# Shaping a minibinder against ribonuclease H

Our target is ribonuclease H from Nitratidesulfovibrio vulgaris, an enzyme that cuts the RNA strand of RNA–DNA hybrids. The site we are looking at spans helices, loops and a little of a strand, and it mixes charged, polar and aromatic side chains.

Here is the target: MTMKNVQAFTDGSCLGNPGPGGWAAVLRCNGSERELSGGFALTTNNRMEILAVIEALALLKEPCGVDLYTDSQYVRNAVEKKWLAGWRRNGWKTSDKKPVKNRDLWERLQPLLDLHQVRFHWVRGHSGHPENERCDVLARTQASSRGLPPDTGYRE

And here is our starting binder, 76 residues long: SSNFWPFTRPQLKTVIKKLMSEYLEARWMISKEDAKRWRDLIRDALRVHRAKFGFNEEEAALFGEYSRILDADDRQ

Co-folded model of the target and the binder:
């Protein structure tokens, strides 16, 4: 089977945490590039990090191999250290029996991870990673926009 | 490898703050082993920051509070 290989660069940002937030992604495949971004009036940085990955993968119209670059250990480890698999098995509870945060977004991410072969690359900050620097600017710009919609899955 | 030495002062400060913010949300949702590894990563970044740049007054207060939280979590 011959799968397209895509590079995806994602970032999330939040002004105050919680507060107005933005997400962005840049995808590259076969010399083509696509750029996505959006924002929400009240959300968290971690929600924007997860959502950036969701939106990047959701854009792909067929199963792909994806090299995904994020500066979020939260998102990367949830997949690579199998936290997500563990939460699904235990009914989405922490060790102290409280609900795992951001379950709604994790549930949206899982089918995309099942469809694509995703390899996560953790980038420590954005130095030497111009696409992640670009995503940071886009996400912050979105977070600063007026008229942002609610993040309906966010509960304090 | 966990090499924080190439970063400038503001870049490393940003990395430390992001690692800590994400850790504070995740720490009770993950295994004790993974939480410990994450705490050690933050400590390594703090160690490098102190060695390269020292701490100014704001950094000493902020990173001091981070260290107290990480130490308290080790005892849990």
């Amino acid at each position: 089977m011959t799968m397209k290989n895509v590079q995806a660069f994602t970032d999330g940002s939040c002004l105050g945490n919680p507060g107005p937030g933005g997400w962005a992604a840049v995808l590259r495949c076969n010399g083509s590039e696509r750029e996505l971004s959006g924002g929400f009036a009240l959300t968290t940085n971690n929600r924007m990090e997860i959502l950036a990955v969701i939106e990047a993968l959701a854009l792909l119209k067929e199963p792909c191999g994806v090299d995904l670059y994020t500066d979020s250990q939260y998102v990367r480890n949830a997949v690579e250290k199998k936290w997500l698999a563990g939460w699904r098995r235990n009914g989405w509870k922490t060790s102290d029996k409280k609900p795992v945060k951001n379950r709604d977004l994790w549930e949206r991410l899982q089918p995309l991870l099942d469809l694509h072969q995703v390899r996560f690359h953790w980038v420590r900050g954005h130095s030497g990673h111009p696409e992640n620097e670009r995503c940071d600017v886009l996400a912050r710009t979105q977070a600063s926009s007026r008229g942002l919609p609610p993040d309906t899955g966010y509960r304090e | 490898s966990s090499n924080f030495w190439p970063f400038t002062r503001p870049q490393l400060k940003t990395v430390i703050k992001k690692l800590m913010s994400e850790y504070l949300e995740a720490r009770w949702m993950i295994s004790k082993e993974d939480a410990k590894r994450w705490r050690d990563l933050i400590r390594d970044a703090l160690r490098v920051h102190r060695a390269k740049f020292g701490f100014n007054e704001e950094e000493a207060a902020l990173f001091g509070e981070y260290s107290r939280i990480l130490d308290a979590d080790d005892r849990q």

Every structure and binding effect here comes from computation, not from measurement.

The binder presents its first and second helices to the target, along with an N-terminal loop. We compare each variant with its parent, meaning the best design so far. Replacements are always in the binder.

## p.Trp38Phe and p.Leu46Met

We begin in the second helix, where Trp38 lies against target Gln73, Tyr74 and Trp83, and Leu46 has no lasting contact. Put simply, this pair is predicted to make the binder stick far less tightly. No reliable pose emerges, so we cannot say which replacement is responsible. We keep the parent.

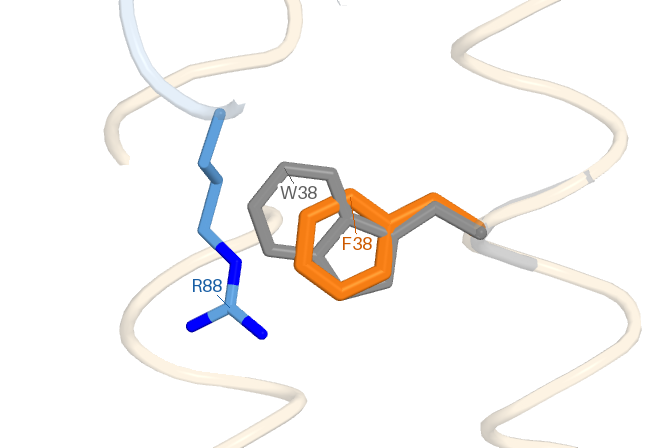
The p.Trp38Phe replacement near target Arg88, with the old binder overlaid on the new pose; the old side chain is gray, the new one orange and target residues blue. Dashes in these pictures mark polar contacts in a single prediction; a bond that most other predictions lack is treated as absent in the text.

## p.Gln11Thr and p.Glu25Phe

In the first helix, Gln11 just grazes target Ser127, while Glu25 hydrogen-bonds to target Asn46, Tyr74 and Asn102. Predicted affinity for this pair: severely compromised. The binder's placement becomes uncertain. Phenylalanine cannot make glutamate's hydrogen bonds, which is one plausible cause.

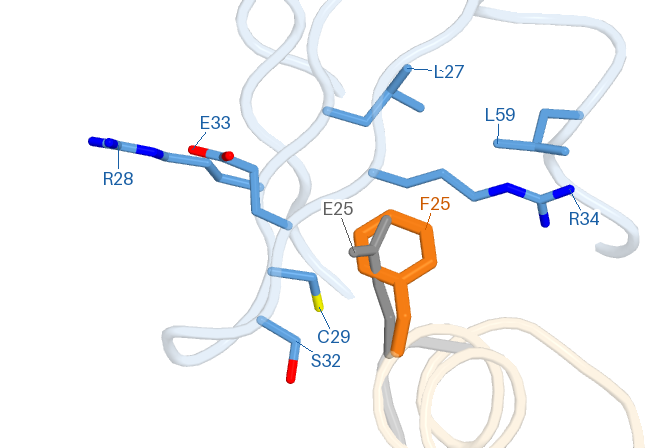
An overlay of the old binder on the new pose shows p.Glu25Phe near target Leu27, Arg28 and Arg34.

## p.Phe7Leu and p.Ile30Leu

Both positions are in loops. Phe7 rests on target Arg124 and Ser127, and Ile30 on target Trp83. Together, the replacements are expected to strongly disfavor complex formation. Both side chains stay hydrophobic, so shape may matter, but we have no dependable structure to check.

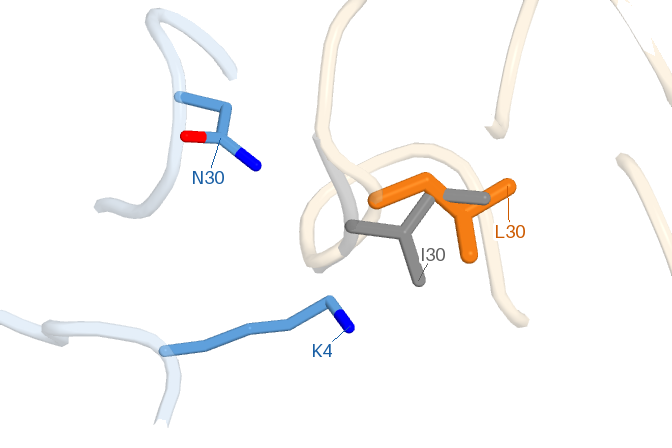
Target Lys4 and Asn30 appear with p.Ile30Leu, the old binder superimposed on the new pose.

## p.Asn3Gln and p.Glu25Thr

Asn3, in the opening loop, has no regular partner, whereas Glu25 reaches target Asn46, Tyr74 and Asn102. What this pair produces is much weaker predicted binding, without a convincing pose. Threonine is polar, but it may be too short to stand in for glutamate.

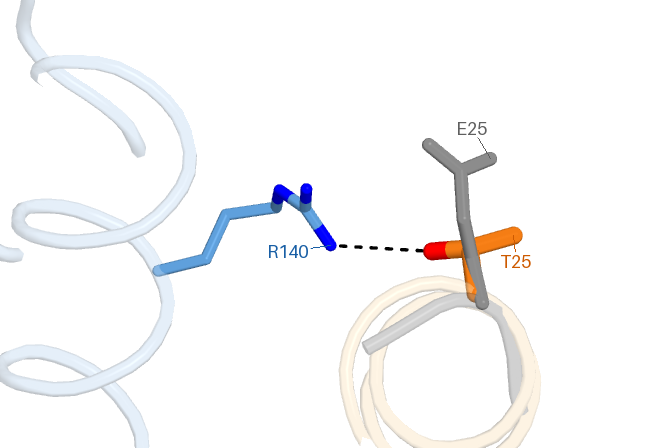
The p.Glu25Thr replacement and target Arg140, with the old binder laid over the new pose.

## p.Ser2Glu and p.Glu22Leu

Ser2 makes no persistent contact. Glu22, in the first helix, hydrogen-bonds to target Ser72 and the backbone of Gln73 and Tyr74, although it sits near the like charge of target Glu49. Under these replacements, computed affinity drops steeply, and the binder finds no clear seat. Perhaps losing those hydrogen bonds costs more than relieving the repulsion saves.

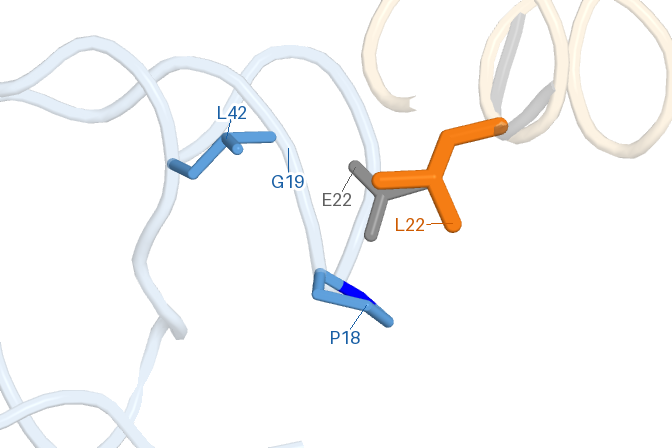
The p.Glu22Leu replacement near target Pro18, Gly19 and Leu42, with the old binder overlaid.

## p.Glu25Gln and p.Asp34Trp

Here Glu25, the partner of target Asn46, loses its charge, and Asp34, which hydrogen-bonds from the second helix to target Trp83, becomes bulky. The prediction: a far worse binder. Either the missing charge or the added bulk could be at fault, and the pose is too uncertain to tell us.

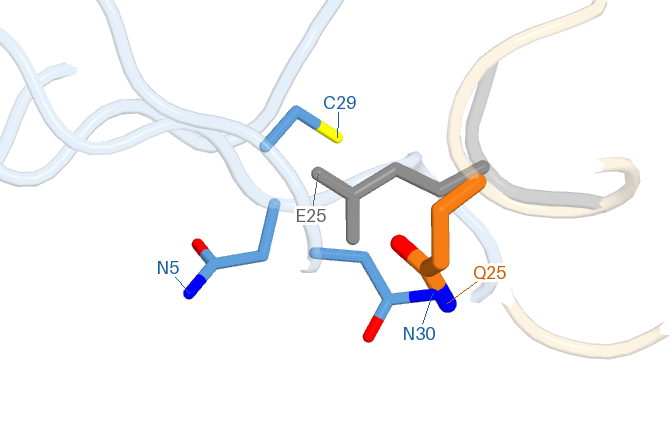
Target Asn5, Cys29 and Asn30 beside p.Glu25Gln, with the old binder overlaid.

## p.Lys18Tyr and p.Trp38Val

Lys18, in the first helix, forms salt bridges with target Glu49 and Asp71, and Trp38 covers target Gln73, Tyr74 and Trp83. Put simply, the modelled binder holds on far less tightly. No trustworthy complex results, possibly because we remove both a complementary charge and a broad packing surface.

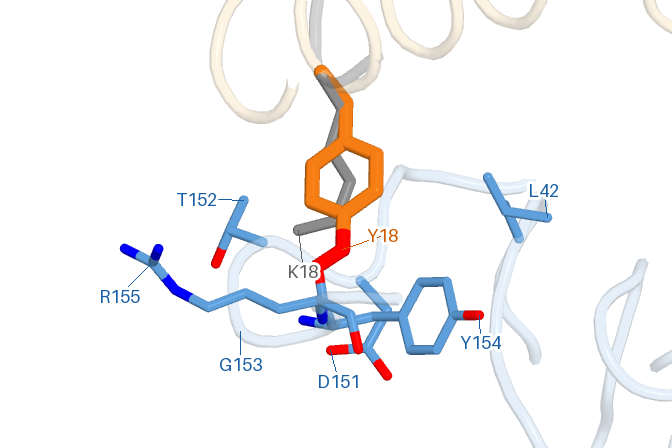
The p.Lys18Tyr replacement near target Leu42, Tyr154 and Arg155, with the old binder superimposed.

## p.Ile30Leu

Now we change only Ile30, the loop residue against target Trp83. Predicted affinity for p.Ile30Leu: badly compromised, with no reliable pose. In this parent, moving a branch along the side chain is enough to do harm, though the contacts do not explain why. The starting design remains our parent.

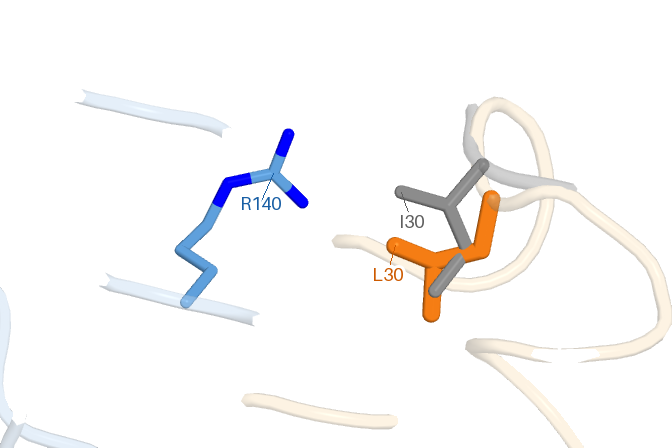
The p.Ile30Leu replacement and target Arg140, with the old binder laid over the new pose.

## p.Trp28Gly and p.Arg37Glu

Trp28, in the first helix, only brushes target Thr94 and Ser95, and Arg37, in the second, has no stable partner. By prediction, this pair strongly favors complex formation.

Glu37 now forms a salt bridge with target Lys81, while Gly28 hardly meets target Thr94, and Glu25 loses its hydrogen bond to target Tyr74. Turning a positive charge negative near a lysine is an appealing explanation, but shedding a bulky, little-used tryptophan may also help. We carry both replacements forward.

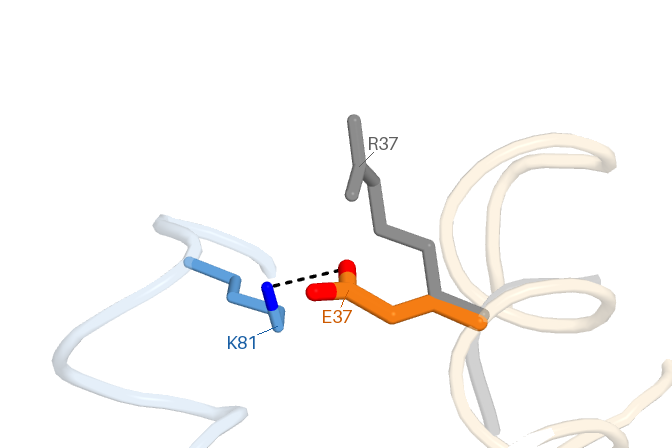
The p.Arg37Glu replacement with target Lys81.

## p.Met29Asp and p.Trp38Phe

Met29, at the end of the first helix, lies against target Trp87, Thr94, Val100 and Lys101. Trp38 still meets target Gln73, Tyr74 and Trp83. What these replacements produce is essentially unaltered predicted binding.

Asp29 gains a salt bridge to target Lys101 and a hydrogen bond to its backbone. Phe38, however, keeps only target Trp83, and binder Phe4 lets go of target Trp122 and Arg124. Gains and losses may cancel, and the parent stays.

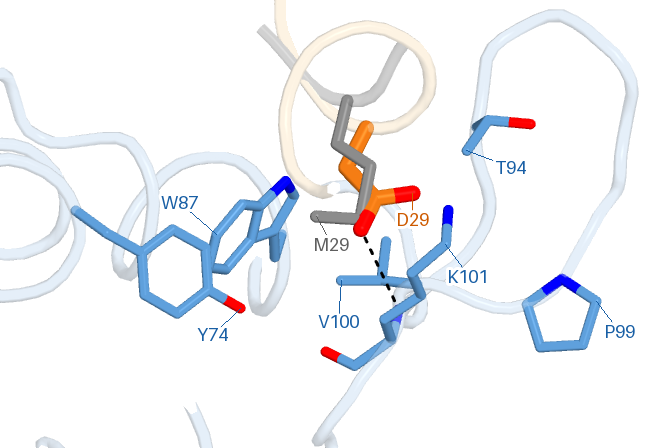
The p.Met29Asp replacement among target Trp87, Thr94, Val100 and Lys101.

## p.Asp34Leu and p.Leu41Tyr

Along the second helix, Asp34 hydrogen-bonds to target Trp83, and Leu41 touches target Gln73 and Trp122. Under this pair, predicted affinity falls sharply, leaving no well-defined pose. A lost hydrogen bond or crowding by tyrosine could each contribute.

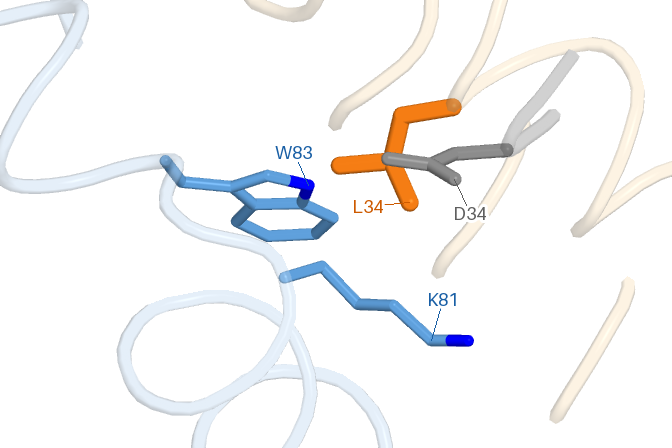
The p.Asp34Leu replacement with target Lys81 and Trp83.

## p.Phe7Leu and p.Met29Asp

In this parent, Phe7 rests on target Arg124, Gly125 and Ser127, and Met29 on target Trp87, Thr94, Val100 and Lys101. The computed verdict: a slightly better binder.

Leu7 retains only target Arg124. Asp29 again pairs with the charge and backbone of target Lys101, and binder Lys18 adds a salt bridge to target Asp11. These polar gains may just outweigh the reduced packing, though neither replacement is tested alone. Both join the parent.

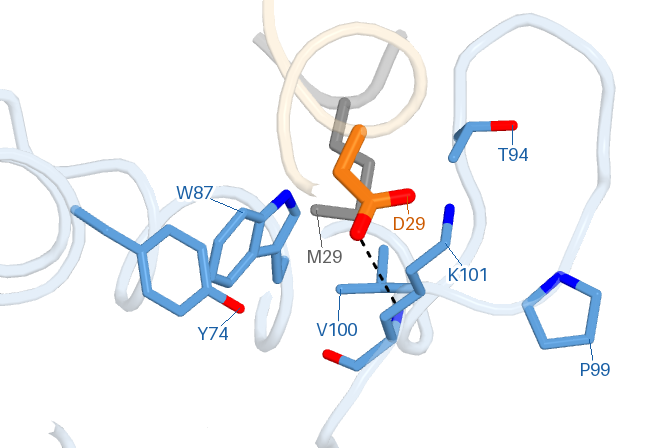
Target Tyr74, Trp87, Val100 and Lys101 around p.Met29Asp.

## p.Asn3Arg

Back in the opening loop, Asn3 only skims target Arg124. Put simply, p.Asn3Arg is predicted to leave the binder sticking much as before. Arg3 lies against that arginine and makes a backbone hydrogen bond to it, while binder Leu41 loses target Trp122. Contacts from a possibly mobile chain end may be worth little, and we keep Asn3.

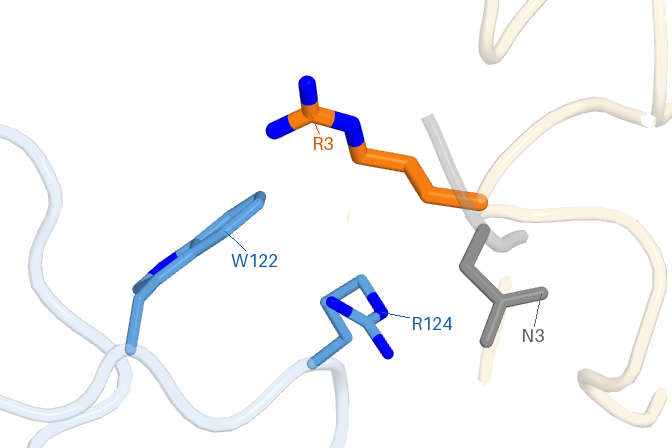
The p.Asn3Arg replacement with target Trp122 and Arg124.

## p.Ile30Leu in the current parent

Ile30 still leans on target Trp83, but it now follows Gly28 and Asp29. Predicted affinity for p.Ile30Leu here: improved.

Leu30 keeps the same partner, and the changes appear elsewhere. Binder Glu22 gains hydrogen bonds to target Asn45 and Asn46, and Glu25 to target Thr44, while some packing on target Trp122 and Arg124 disappears. Remember that this same replacement is very damaging in the starting design. Perhaps the altered neighbors now let leucine fit and the first helix settle differently. Leu30 goes forward.

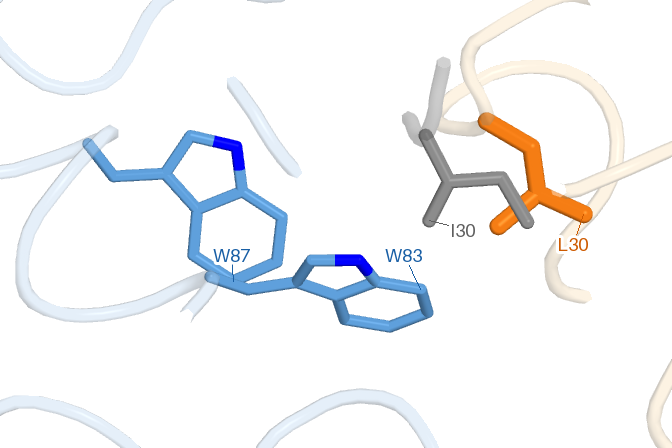
The p.Ile30Leu replacement with target Trp83 and Trp87.

## p.Trp38Phe and p.Asp44Ala

Trp38 now contacts target Gln73 and Tyr74, while Asp44, further along the second helix, has no consistent partner. This pair is expected to leave complex formation about the same. Phe38 meets target Gln73 and Trp83, and Ala44 stays unengaged. One aromatic contact seems to substitute for another, and the parent stands.

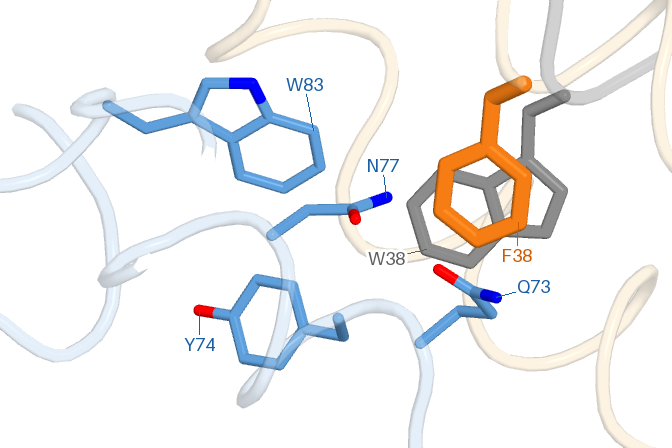
The p.Trp38Phe replacement among target Gln73, Tyr74, Asn77 and Trp83.

## p.Ser21Thr and p.Trp38Phe

Ser21, in the first helix, hydrogen-bonds to target Asn17, and Trp38 sits on target Gln73 and Tyr74. What this pair produces is little change in modelled binding. Thr21 trades the hydrogen bond for packing against target Asn45, and Phe38 again finds target Gln73 and Trp83. The exchanges look roughly even, and neither is kept.

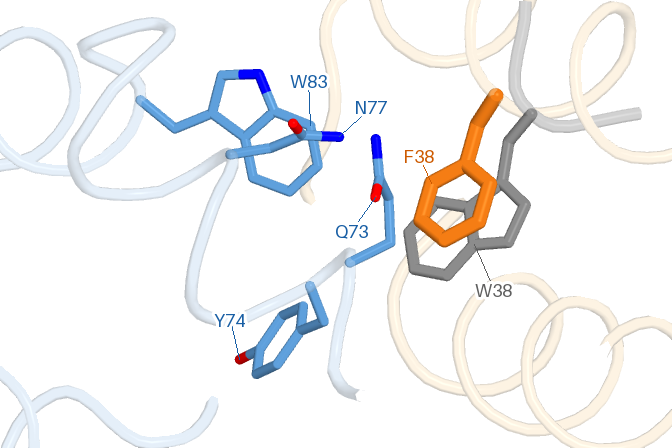
Target Gln73, Tyr74, Asn77 and Trp83 around p.Trp38Phe.

## p.Ser2Trp

In this parent, Ser2 hydrogen-bonds to target Arg124. Under p.Ser2Trp, predicted affinity hardly moves. Trp2 hydrogen-bonds to target Gln73 and lies against both it and target Arg124. Once more, extra contact near the chain end appears to buy little, so serine stays.

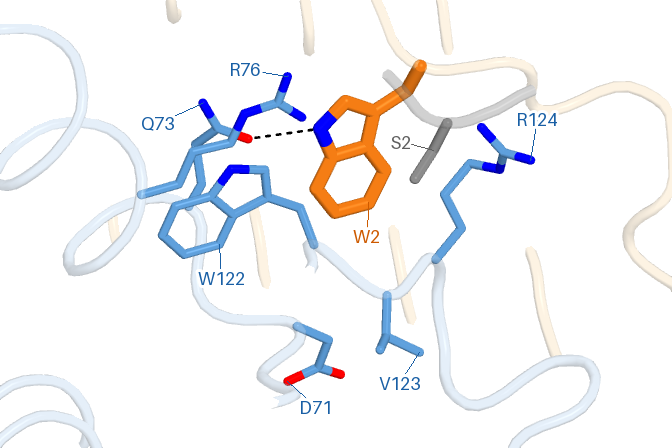
The p.Ser2Trp replacement near target Gln73, Trp122 and Arg124.

## p.Glu25Thr and p.Asp34Trp

Glu25 now hydrogen-bonds to target Asn17, Thr44 and the backbone of Asn46. Asp34 has a salt bridge to target Lys81 and a hydrogen bond to target Trp83. The prediction for this pair: a much worse binder.

Thr25 bonds only to target Asn46. Trp34 touches target Lys81 and Trp83 without the polar links, and binder Glu37 also loses its salt bridge to that lysine. Added bulk apparently cannot make up for these interactions, though we cannot divide the blame.

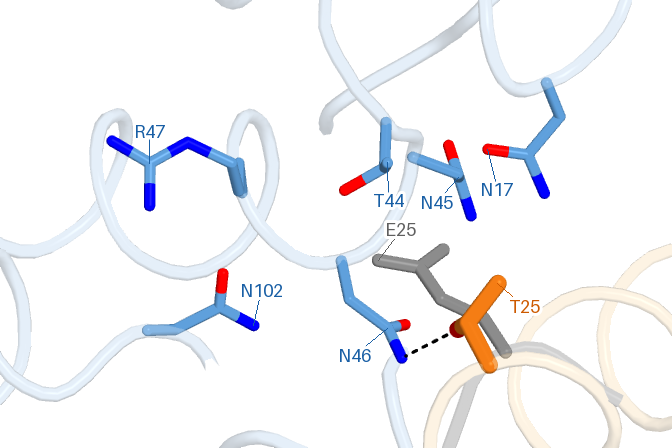
The p.Glu25Thr replacement among target Asn17, Thr44, Asn45 and Asn46.

## p.Trp38Phe

Here we change only Trp38, the partner of target Gln73 and Tyr74. Put simply, the binder is predicted to stick about as tightly as before. Phe38 meets target Gln73 and Trp83, and the opening loop gains contacts as Glu22 and Glu25 lose some hydrogen bonds. A smaller ring seems sufficient in this parent, but it offers no advantage.

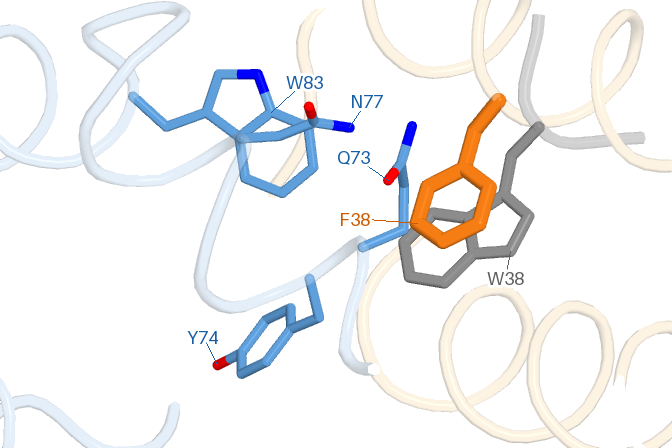
The p.Trp38Phe replacement beside target Gln73, Tyr74 and Trp83.

## What this target wants

Our best design carries p.Phe7Leu, p.Trp28Gly, p.Met29Asp, p.Ile30Leu and p.Arg37Glu. Its interface is modelled with confidence, and it is predicted to bind far better than the start.

Here is its sequence: SSNFWPLTRPQLKTVIKKLMSEYLEARGDLSKEDAKEWRDLIRDALRVHRAKFGFNEEEAALFGEYSRILDADDRQ

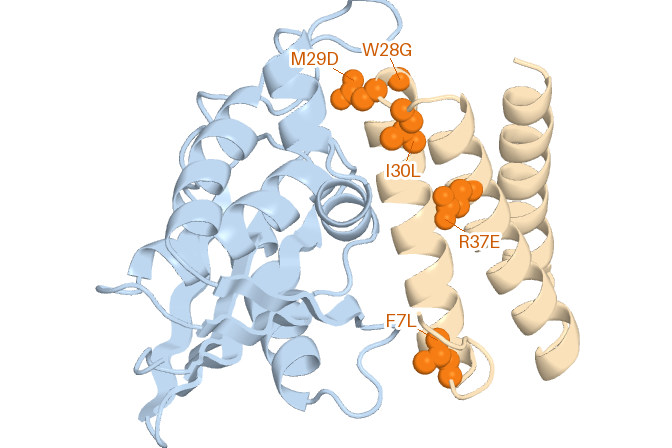
The whole final complex, with the target pale blue, the binder pale orange and side chains that differ from the start as orange spheres.

The predictions favor a first helix with a polar binding face: Lys18 against target Asp11, Glu49 and Asp71, Glu22 bonding around target Ser72, and Glu25 reaching target Asn17, Thr44 and Asn46. They also favor acidic residues near the target's lysines, with Asp29 at the backbone of Lys101, and Asp34 and Glu37 paired with Lys81. The evidence for Asp29 and Glu37 is shared with their companions, Leu7 and Gly28.

For packing, the predictions favor leucine at binder position 30 against target Trp83, but only with the other retained replacements present. In that setting, position 38 accepts either tryptophan or phenylalanine, and larger side chains at positions 2 and 3 add little.

What the predictions argue against is giving up the binder's charged side chains at 18, 22, 25 and 34. Every variant that does so fares far worse, although each carries two replacements. And as position 30 shows, a replacement's predicted effect can reverse when the rest of the binder changes.